# Mutating a nanobody against a PTS sugar transporter subunit

The target is PTS sugar transporter subunit IIB from Aerococcus christensenii.

Target sequence: MIHIILACAAGMSTSMLVTQMQKAAKTQEEEVSIRAISTSEIDHVVATEKVDLILLGPQVKYQEKTIKERVQSQGVPVAVIAMSDYGRMDGKAVLKAALQMIKG

Starting nanobody sequence: QVQLQESGGGLVQAGGSLRLSCAASGITISDNALAWYRQTPGKQRERIAIIREYGFTYYVDSVKGRFTISRDDAKNTMYLQMNSLIPEDTAVYYCNLIAFPGGLPTNFWGRGTQVTVSS

Folding the sequences together gives this model.
Amino acid sequence: MIHIILACAAGMSTSMLVTQMQKAAKTQEEEVSIRAISTSEIDHVVATEKVDLILLGPQVKYQEKTIKERVQSQGVPVAVIAMSDYGRMDGKAVLKAALQMIKG
Amino acid sequence: QVQLQESGGGLVQAGGSLRLSCAASGITISDNALAWYRQTPGKQRERIAIIREYGFTYYVDSVKGRFTISRDDAKNTMYLQMNSLIPEDTAVYYCNLIAFPGGLPTNFWGRGTQVTVSS
């Protein structure tokens, strides 16, 4: 099972995007676990759980380099959700991009 | 019983190359993350490369561009290709497998293989 974490800052509607991604995964019969956390929880989650990808909300793009430096050294790729996909709540597009990043 | 067996270490001149292998038994590598660590006397083990079960790789800056981690899940074996070796690469190299039985991380280790780079 693939484990995807969305990380956001306060005021982002990441839970709705997670719901849309979960719906897309069910329709496509993909075995994925998708959930949202705050960016402050990333280090703990990576240390204690299986994580295959961290997706950052576009509002925290300014933290991308710092988060990548800490997290990718633990074997977890990090990417920022495209603003257009976030704004449309396009769970299918985000899931497709995520799986391409994981599987190549 | 899980066992990891490193091979391919030895003595090499600076600028040379070595290929390390790590053969696993008692566990299939296909669902698990794999890493190479190295250790010099008096220092802590350092993770120098990791490869995920789906292919994502990471390297520390000191080896990036010179070392390549790879996996062959059909042979249940991981590799480290080491090129452009320098004396600072002299260390014991350890194979590491990270599994999540019951959801918590568990590390398995090989016994290590010595790499010595002479100037």

Every structure and every effect on binding described here is a computed prediction, not a measurement.

## 1. Glu53Ser+Pro105Ala

The Glu53Ser+Pro105Ala mutant comes back with predicted affinity far below that of the starting nanobody, our parent sequence. In the parent, Glu53 in CDR2 forms a salt bridge with target Lys50 while lying near the like-charged target Asp52. Pro105 in CDR3 only grazes target Ala47 and Thr48.

The mutant cannot be placed reliably on the target. Losing the salt bridge is a plausible cause, but the two mutations cannot be judged separately.

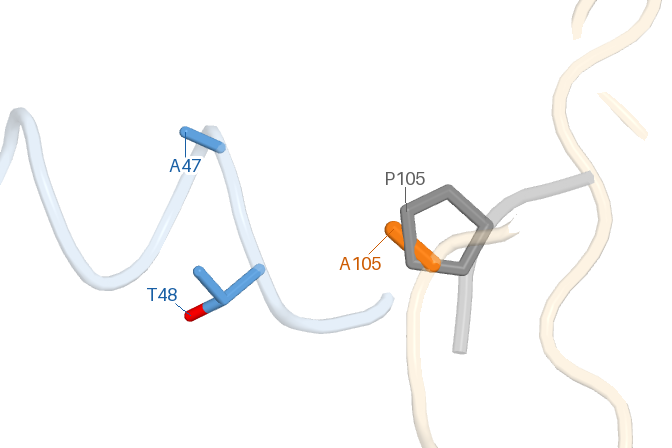
Pro105Ala is shown near target Ala47 and Thr48, with the old side chain gray, the new one orange and target residues blue. Each close-up shows one of several predicted models, with close polar atoms joined by dashes; the text goes by what most predictions agree on, which may be fewer bonds.

## 2. Glu53Arg

For the Glu53Arg mutant, the interface is predicted to be far weaker. Reversing the charge replaces a partner for target Lys50 with a side chain that could repel it, and puts another positive charge beside the binder's own Arg52. This explanation is an inference, since no dependable bound arrangement emerges.

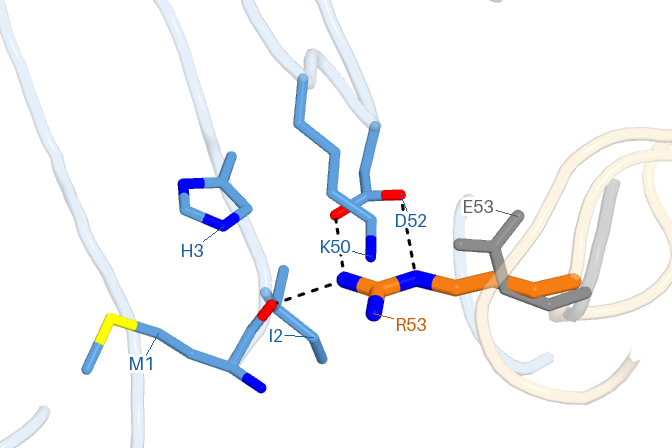
Glu53Arg is shown with target Met1, Lys50 and Asp52.

## 3. Pro105Phe

Introducing Pro105Phe into CDR3 sharply lowers predicted affinity. Like proline, the phenyl ring only brushes target Ala47 and Thr48, although it also reaches Val46. Elsewhere, binder framework residue Arg47 loses its hydrogen bond to target Gln74, and binder Phe56 stops resting against target Val76. The ring seems to disturb the interface while adding little packing of its own.

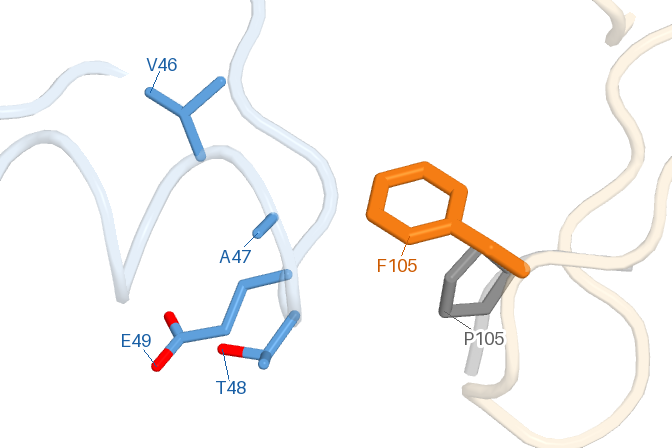
Pro105Phe is shown beside target Val46, Ala47, Thr48 and Glu49.

## 4. Phe56Asp

Phe56Asp registers a steep fall in predicted affinity. In the parent sequence, this CDR2 ring lies against target Gln72, Gly75, Val76 and Pro77. Aspartate is shorter and costly to remove from water, so it probably suits this largely nonpolar patch poorly. The mutant's position on the target is uncertain.

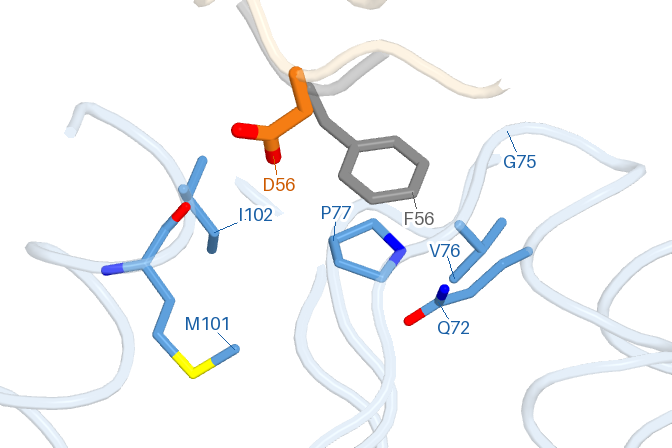
Phe56Asp is overlaid on the parent's pose, near target Gln72, Gly75, Val76 and Pro77.

## 5. Arg52Gln+Gly103Ser

With Arg52Gln+Gly103Ser, the nanobody is predicted to bind far worse. Binder Arg52 in CDR2 forms a salt bridge with target Asp52, donates hydrogen bonds to the backbone of target Val51 and Gly75, and leans on Gly75. Gly103 in CDR3 just skims target Thr48 and Glu49.

Glutamine lacks arginine's charge and reach, which may explain why no convincing complex emerges, although the serine could also contribute.

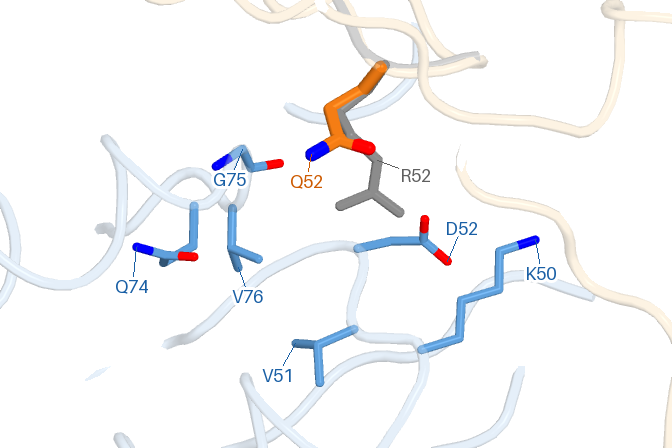
Arg52Gln is overlaid on the parent's pose, near target Val51, Asp52 and Gly75.

## 6. Tyr58Trp

Introducing Tyr58Trp into CDR2 raises predicted affinity. Both rings sit against Gln72 and Ser73 in a target helix, so the larger indole may simply cover the same surface more fully. Binder Arg52 also comes close to target Lys50, a pairing of like charges that is apparently tolerated. This mutant becomes the parent sequence.

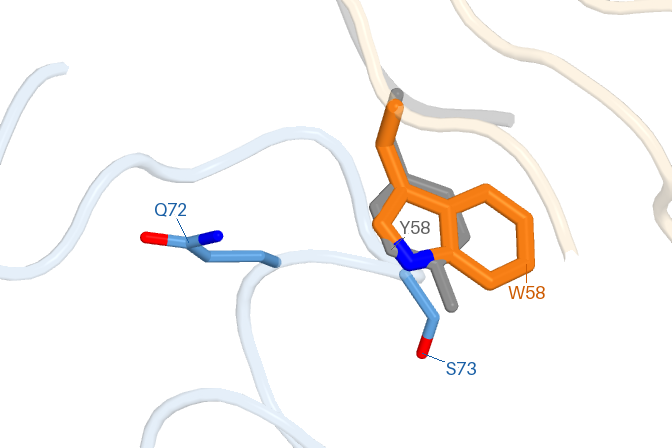
Tyr58Trp is shown with target Gln72 and Ser73.

## 7. Glu53Arg

On the Trp58 parent, Glu53Arg comes back with predicted affinity far down. The salt bridge from binder Glu53 to target Lys50 is again removed, and again the complex cannot be modelled with confidence. Trp58 evidently does not compensate for the charge reversal.

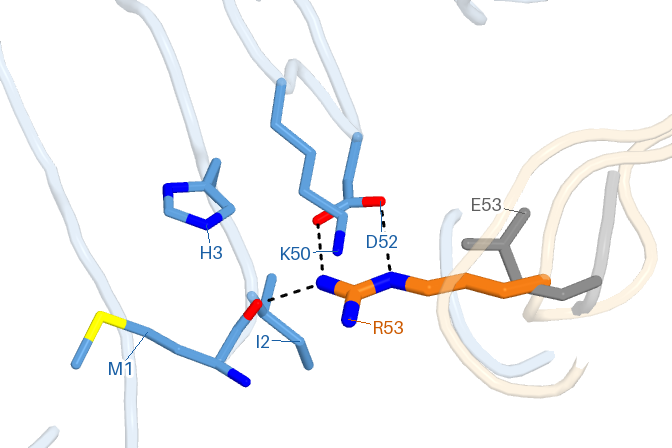
Glu53Arg is shown among target Met1, Ile2, His3, Lys50 and Asp52.

## 8. Ile50Thr

For the Ile50Thr mutant, the interface is predicted to be weaker. Threonine keeps this CDR2 position in contact with target Gly75, but binder Arg47 loses its hydrogen bond to target Gln74. Binder Arg52 is no longer close to target Lys50, yet any relief from repulsion is insufficient. The larger, nonpolar isoleucine probably fits better against the target's glycine.

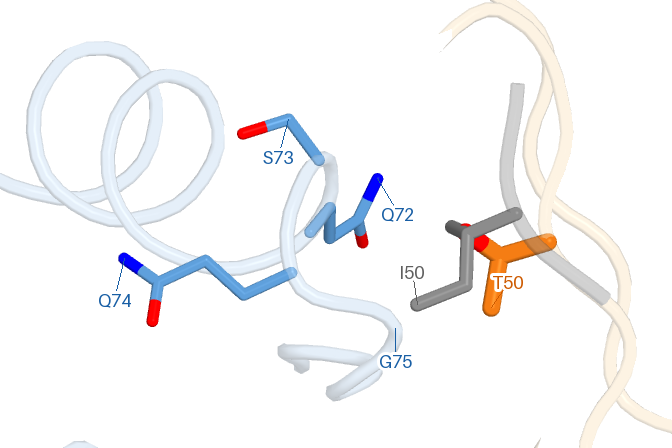
Ile50Thr is shown with target Gln72, Ser73, Gln74 and Gly75.

## 9. Phe100Asp

Putting Phe100Asp into CDR3 greatly lowers predicted affinity. The parent's ring lies along target Glu49 and Lys50, whose side chains have nonpolar stems beneath their charged tips. Aspartate likely gives up that packing and may repel Glu49, though the mutant yields no trustworthy pose in which to check.

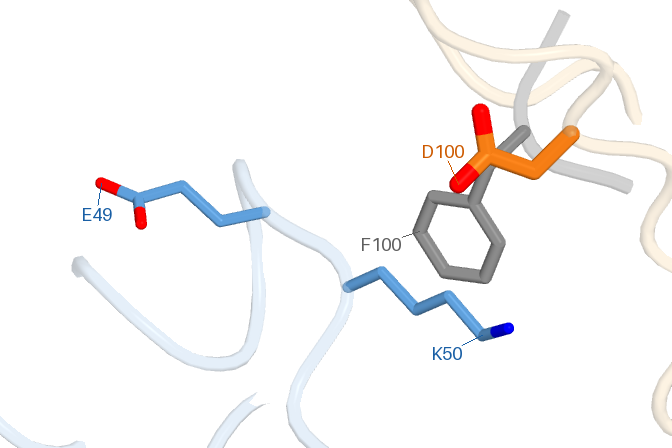
Phe100Asp is overlaid on the parent's pose, beside target Glu49 and Lys50.

## 10. Phe56Pro+Pro105Leu

Phe56Pro+Pro105Leu registers a large drop in predicted affinity. The binder loses the ring that covers target Gln72, Gly75, Val76 and Pro77, along with the proline that, in this parent, rests on target Thr48. No reliable binding mode is found. Proline at 56 could also distort CDR2, but neither mutation can be assigned the blame alone.

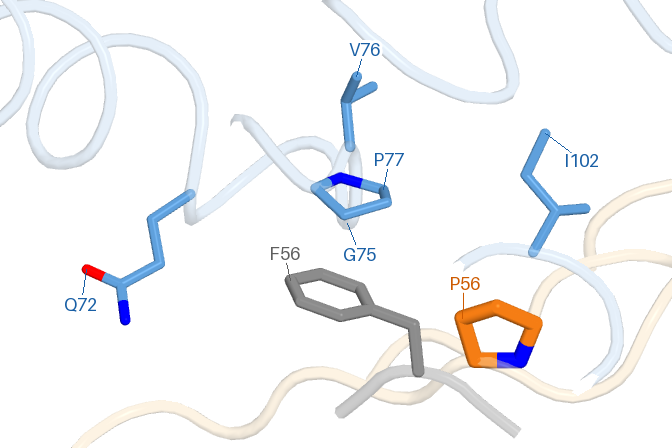
Phe56Pro is shown with target Gln72, Gly75, Val76 and Pro77.

## 11. Phe100Arg

The Phe100Arg mutant is predicted to bind worse. Arginine still lies against target Lys50, and trades the ring's packing on target Glu49 for a hydrogen bond to that residue's backbone. Binder Leu104 also gains contact with target Thr48. These additions seem not to repay the cost of replacing a nonpolar ring with a flexible, charged chain.

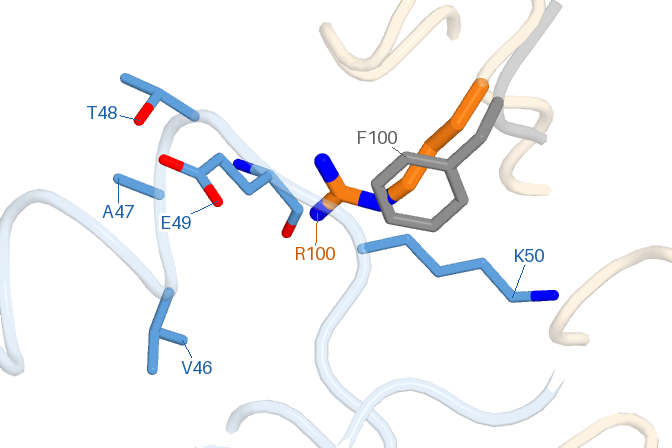
Phe100Arg is shown near target Thr48, Glu49 and Lys50.

## 12. Phe100Leu

Introducing Phe100Leu leaves predicted affinity about the same. Leucine gives up the ring's contacts with target Glu49 and Lys50 and only grazes target Gln74, which loses its hydrogen bond to binder Arg47. Meanwhile, binder Pro101 settles against target Thr48 and Glu49, perhaps making up the difference. The parent sequence keeps Phe100.

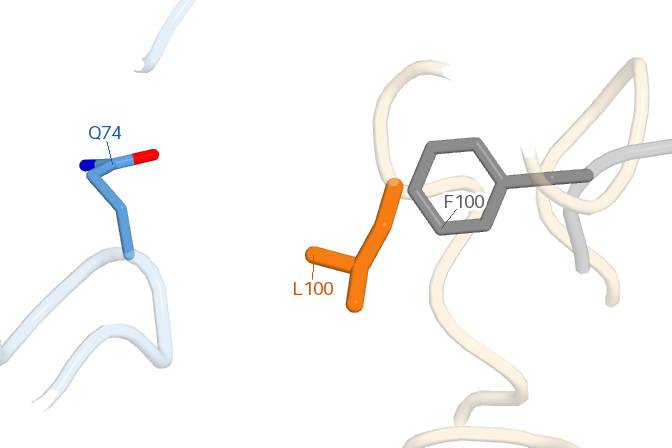
Phe100Leu is shown near target Gln74, with the parent overlaid on the mutant's pose.

## 13. Pro105Arg

Pro105Arg comes back with predicted affinity up. Proline's packing against target Thr48 gives way to glancing contacts with target Val46, Ala47 and Gln74. These contacts do not explain the gain, although a flexible, polar chain may suit this edge of the interface better than the phenyl ring tried earlier. Arg105 joins Trp58 in the parent sequence.

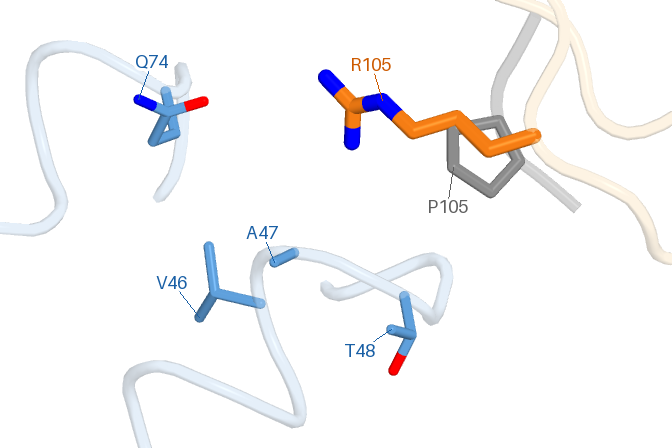
Pro105Arg is shown with target Val46, Ala47, Thr48 and Gln74.

## 14. Glu53Arg

With Glu53Arg on the updated parent, predicted binding is far worse. Once more the salt bridge to target Lys50 is forfeited and the nanobody has no well-defined placement. Adjacent arginines at binder positions 52 and 53 may bring too much positive charge near that lysine.

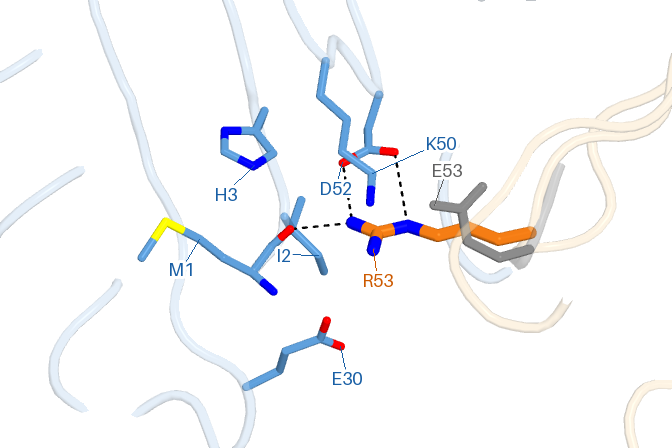
Glu53Arg is shown near target Met1, Glu30, Lys50 and Asp52.

## 15. Arg52Ala

Introducing Arg52Ala sharply lowers predicted affinity. Alanine retains only a faint contact with target Gly75, losing the salt bridge to target Asp52 and the hydrogen bonds to the backbone of target Val51 and Gly75. Binder Glu53 is presumably left near target Asp52 without the arginine that offset their repulsion.

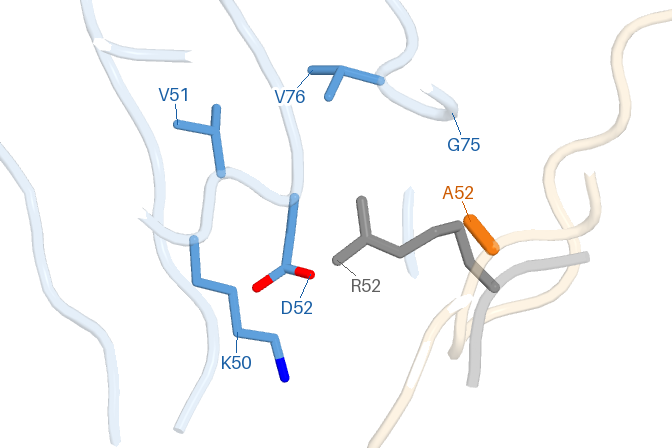
Arg52Ala is shown with target Val51, Asp52 and Gly75.

## 16. Ile50Thr

On the Arg105 parent, Ile50Thr registers a fall in predicted affinity. This time threonine adds a hydrogen bond to the backbone of target Ser73 while staying against target Gly75. Binder Arg47 gains packing with Ser73 but again loses its hydrogen bond to target Gln74. A new hydrogen bond has to be weighed against what changes around it.

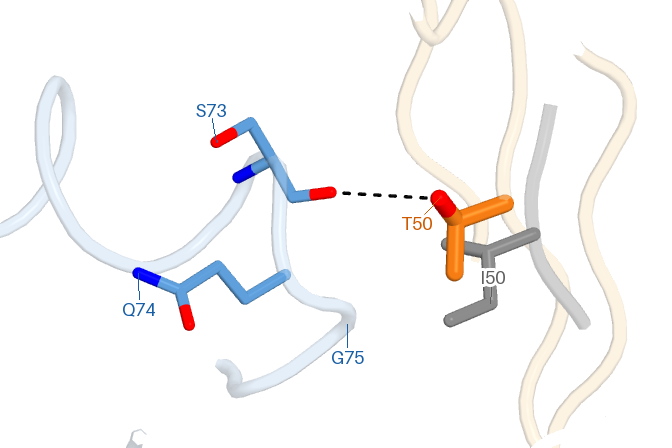
Ile50Thr is shown beside target Ser73, Gln74 and Gly75.

## 17. Glu53Gln

For the Glu53Gln mutant, the modelled interface is far weaker. The neutral amide hydrogen-bonds to target Asp52 but cannot keep the salt bridge to target Lys50. Binder Asp31 in CDR1 gains a backbone hydrogen bond to that lysine, and binder Arg105 settles on target Ala47, while binder Phe56 loses contact with target Gln72. Since glutamine and glutamate are similar in shape, the charge appears to be what matters in this parent.

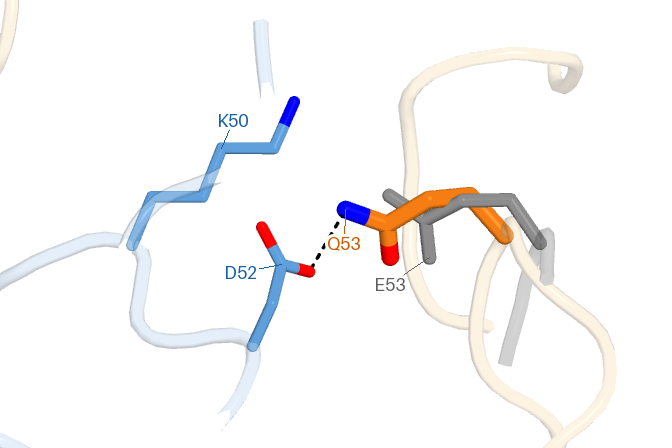
Glu53Gln is shown with target Lys50 and Asp52.

## 18. Arg52Ala+Glu53Arg

Introducing Arg52Ala+Glu53Arg raises predicted affinity, although each mutation alone is far worse on this same parent. Binder Ala52 hardly reaches target Gly75, but Arg53 takes over the salt bridge to target Asp52. It also hydrogen-bonds to the backbone of target Met1 and lies along target Lys50 despite their like charges. Elsewhere, binder Asp31 gains a backbone hydrogen bond to target Lys50, and binder Ile50 gains packing against target Gln74.

The likely lesson is that this site accommodates one arginine, so removing it from position 52 lets it work from position 53. Both mutations enter the parent sequence.

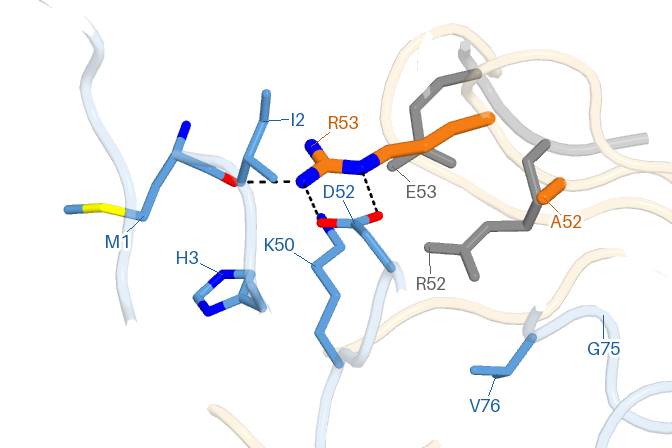
Arg52Ala+Glu53Arg is shown with target Met1, Lys50, Asp52 and Gly75.

## 19. Arg53Lys+Phe56Tyr

Arg53Lys+Phe56Tyr comes back with predicted affinity far down. Lysine keeps the positive charge but only brushes target Met1, losing arginine's hydrogen bond there, its salt bridge to target Asp52 and its packing against target Lys50. The backbone hydrogen bond from binder Asp31 also disappears.

Binder Tyr56 preserves the ring's contacts and adds a hydrogen bond to target Gln72. The contacts therefore point toward lysine, which lacks arginine's reach and broad tip, but neither mutation is tested alone.

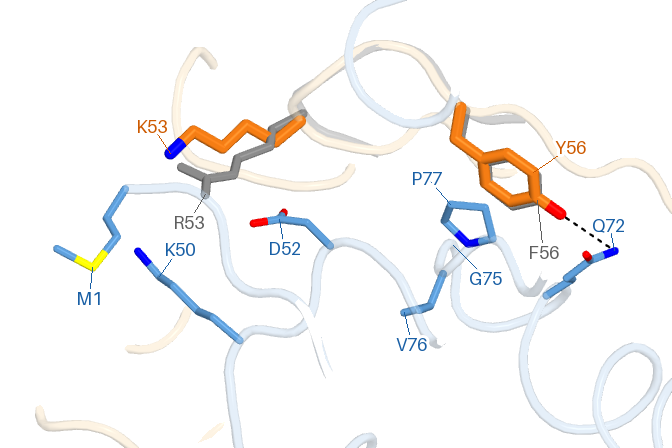
Arg53Lys+Phe56Tyr is shown with target Met1, Lys50, Asp52, Gln72 and Pro77.

## The resulting design

The best design is mutant 18, which carries Arg52Ala+Glu53Arg+Tyr58Trp+Pro105Arg. It is predicted to bind far better than the starting nanobody, and its interface is modelled with confidence.

Final sequence: QVQLQESGGGLVQAGGSLRLSCAASGITISDNALAWYRQTPGKQRERIAIIARYGFTWYVDSVKGRFTISRDDAKNTMYLQMNSLIPEDTAVYYCNLIAFPGGLRTNFWGRGTQVTVSS

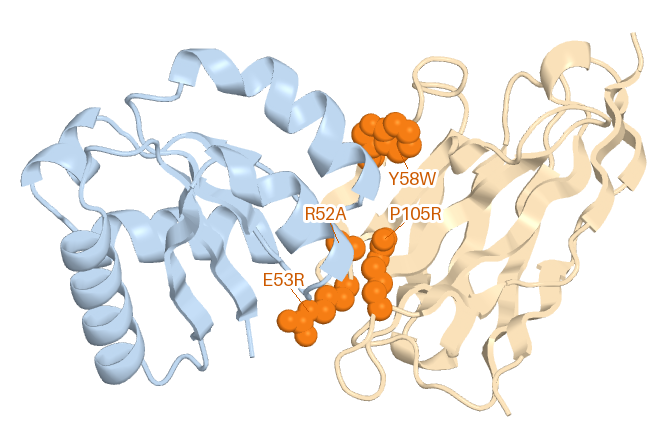
The final complex is shown with the target pale blue, the binder pale orange and the side chains that differ from the start as orange spheres.

## What this target wants from a binder

The predictions favor an interface built mainly on CDR2, with aromatic and nonpolar side chains covering the target from Gln72 to Pro77. Binder Phe56 spans this patch, tryptophan does better than tyrosine at 58, and isoleucine does better than threonine at 50. Two binder residues that are never mutated also contribute contacts: Tyr54 lies against target Ile2, Asp52, Ile102 and Lys103, and framework Arg47 hydrogen-bonds to target Gln74 and the backbone of Ser73.

Near target Lys50 and Asp52, the predictions favor a single arginine paired with the aspartate. Binder Arg52 with Glu53 provides one, and Ala52 with Arg53 does better, so these positions are best changed together. In CDR3, they favor a nonpolar residue at 100, either phenylalanine or leucine, and arginine at 105, for reasons the contacts leave open.

The predictions argue against arginine at both 52 and 53 or at neither, against neutralizing Glu53 while Arg52 remains, and against aspartate at 56, aspartate or arginine at 100, and phenylalanine at 105. Lysine at 53 and proline at 56 also look unfavorable, though each is seen only alongside another mutation.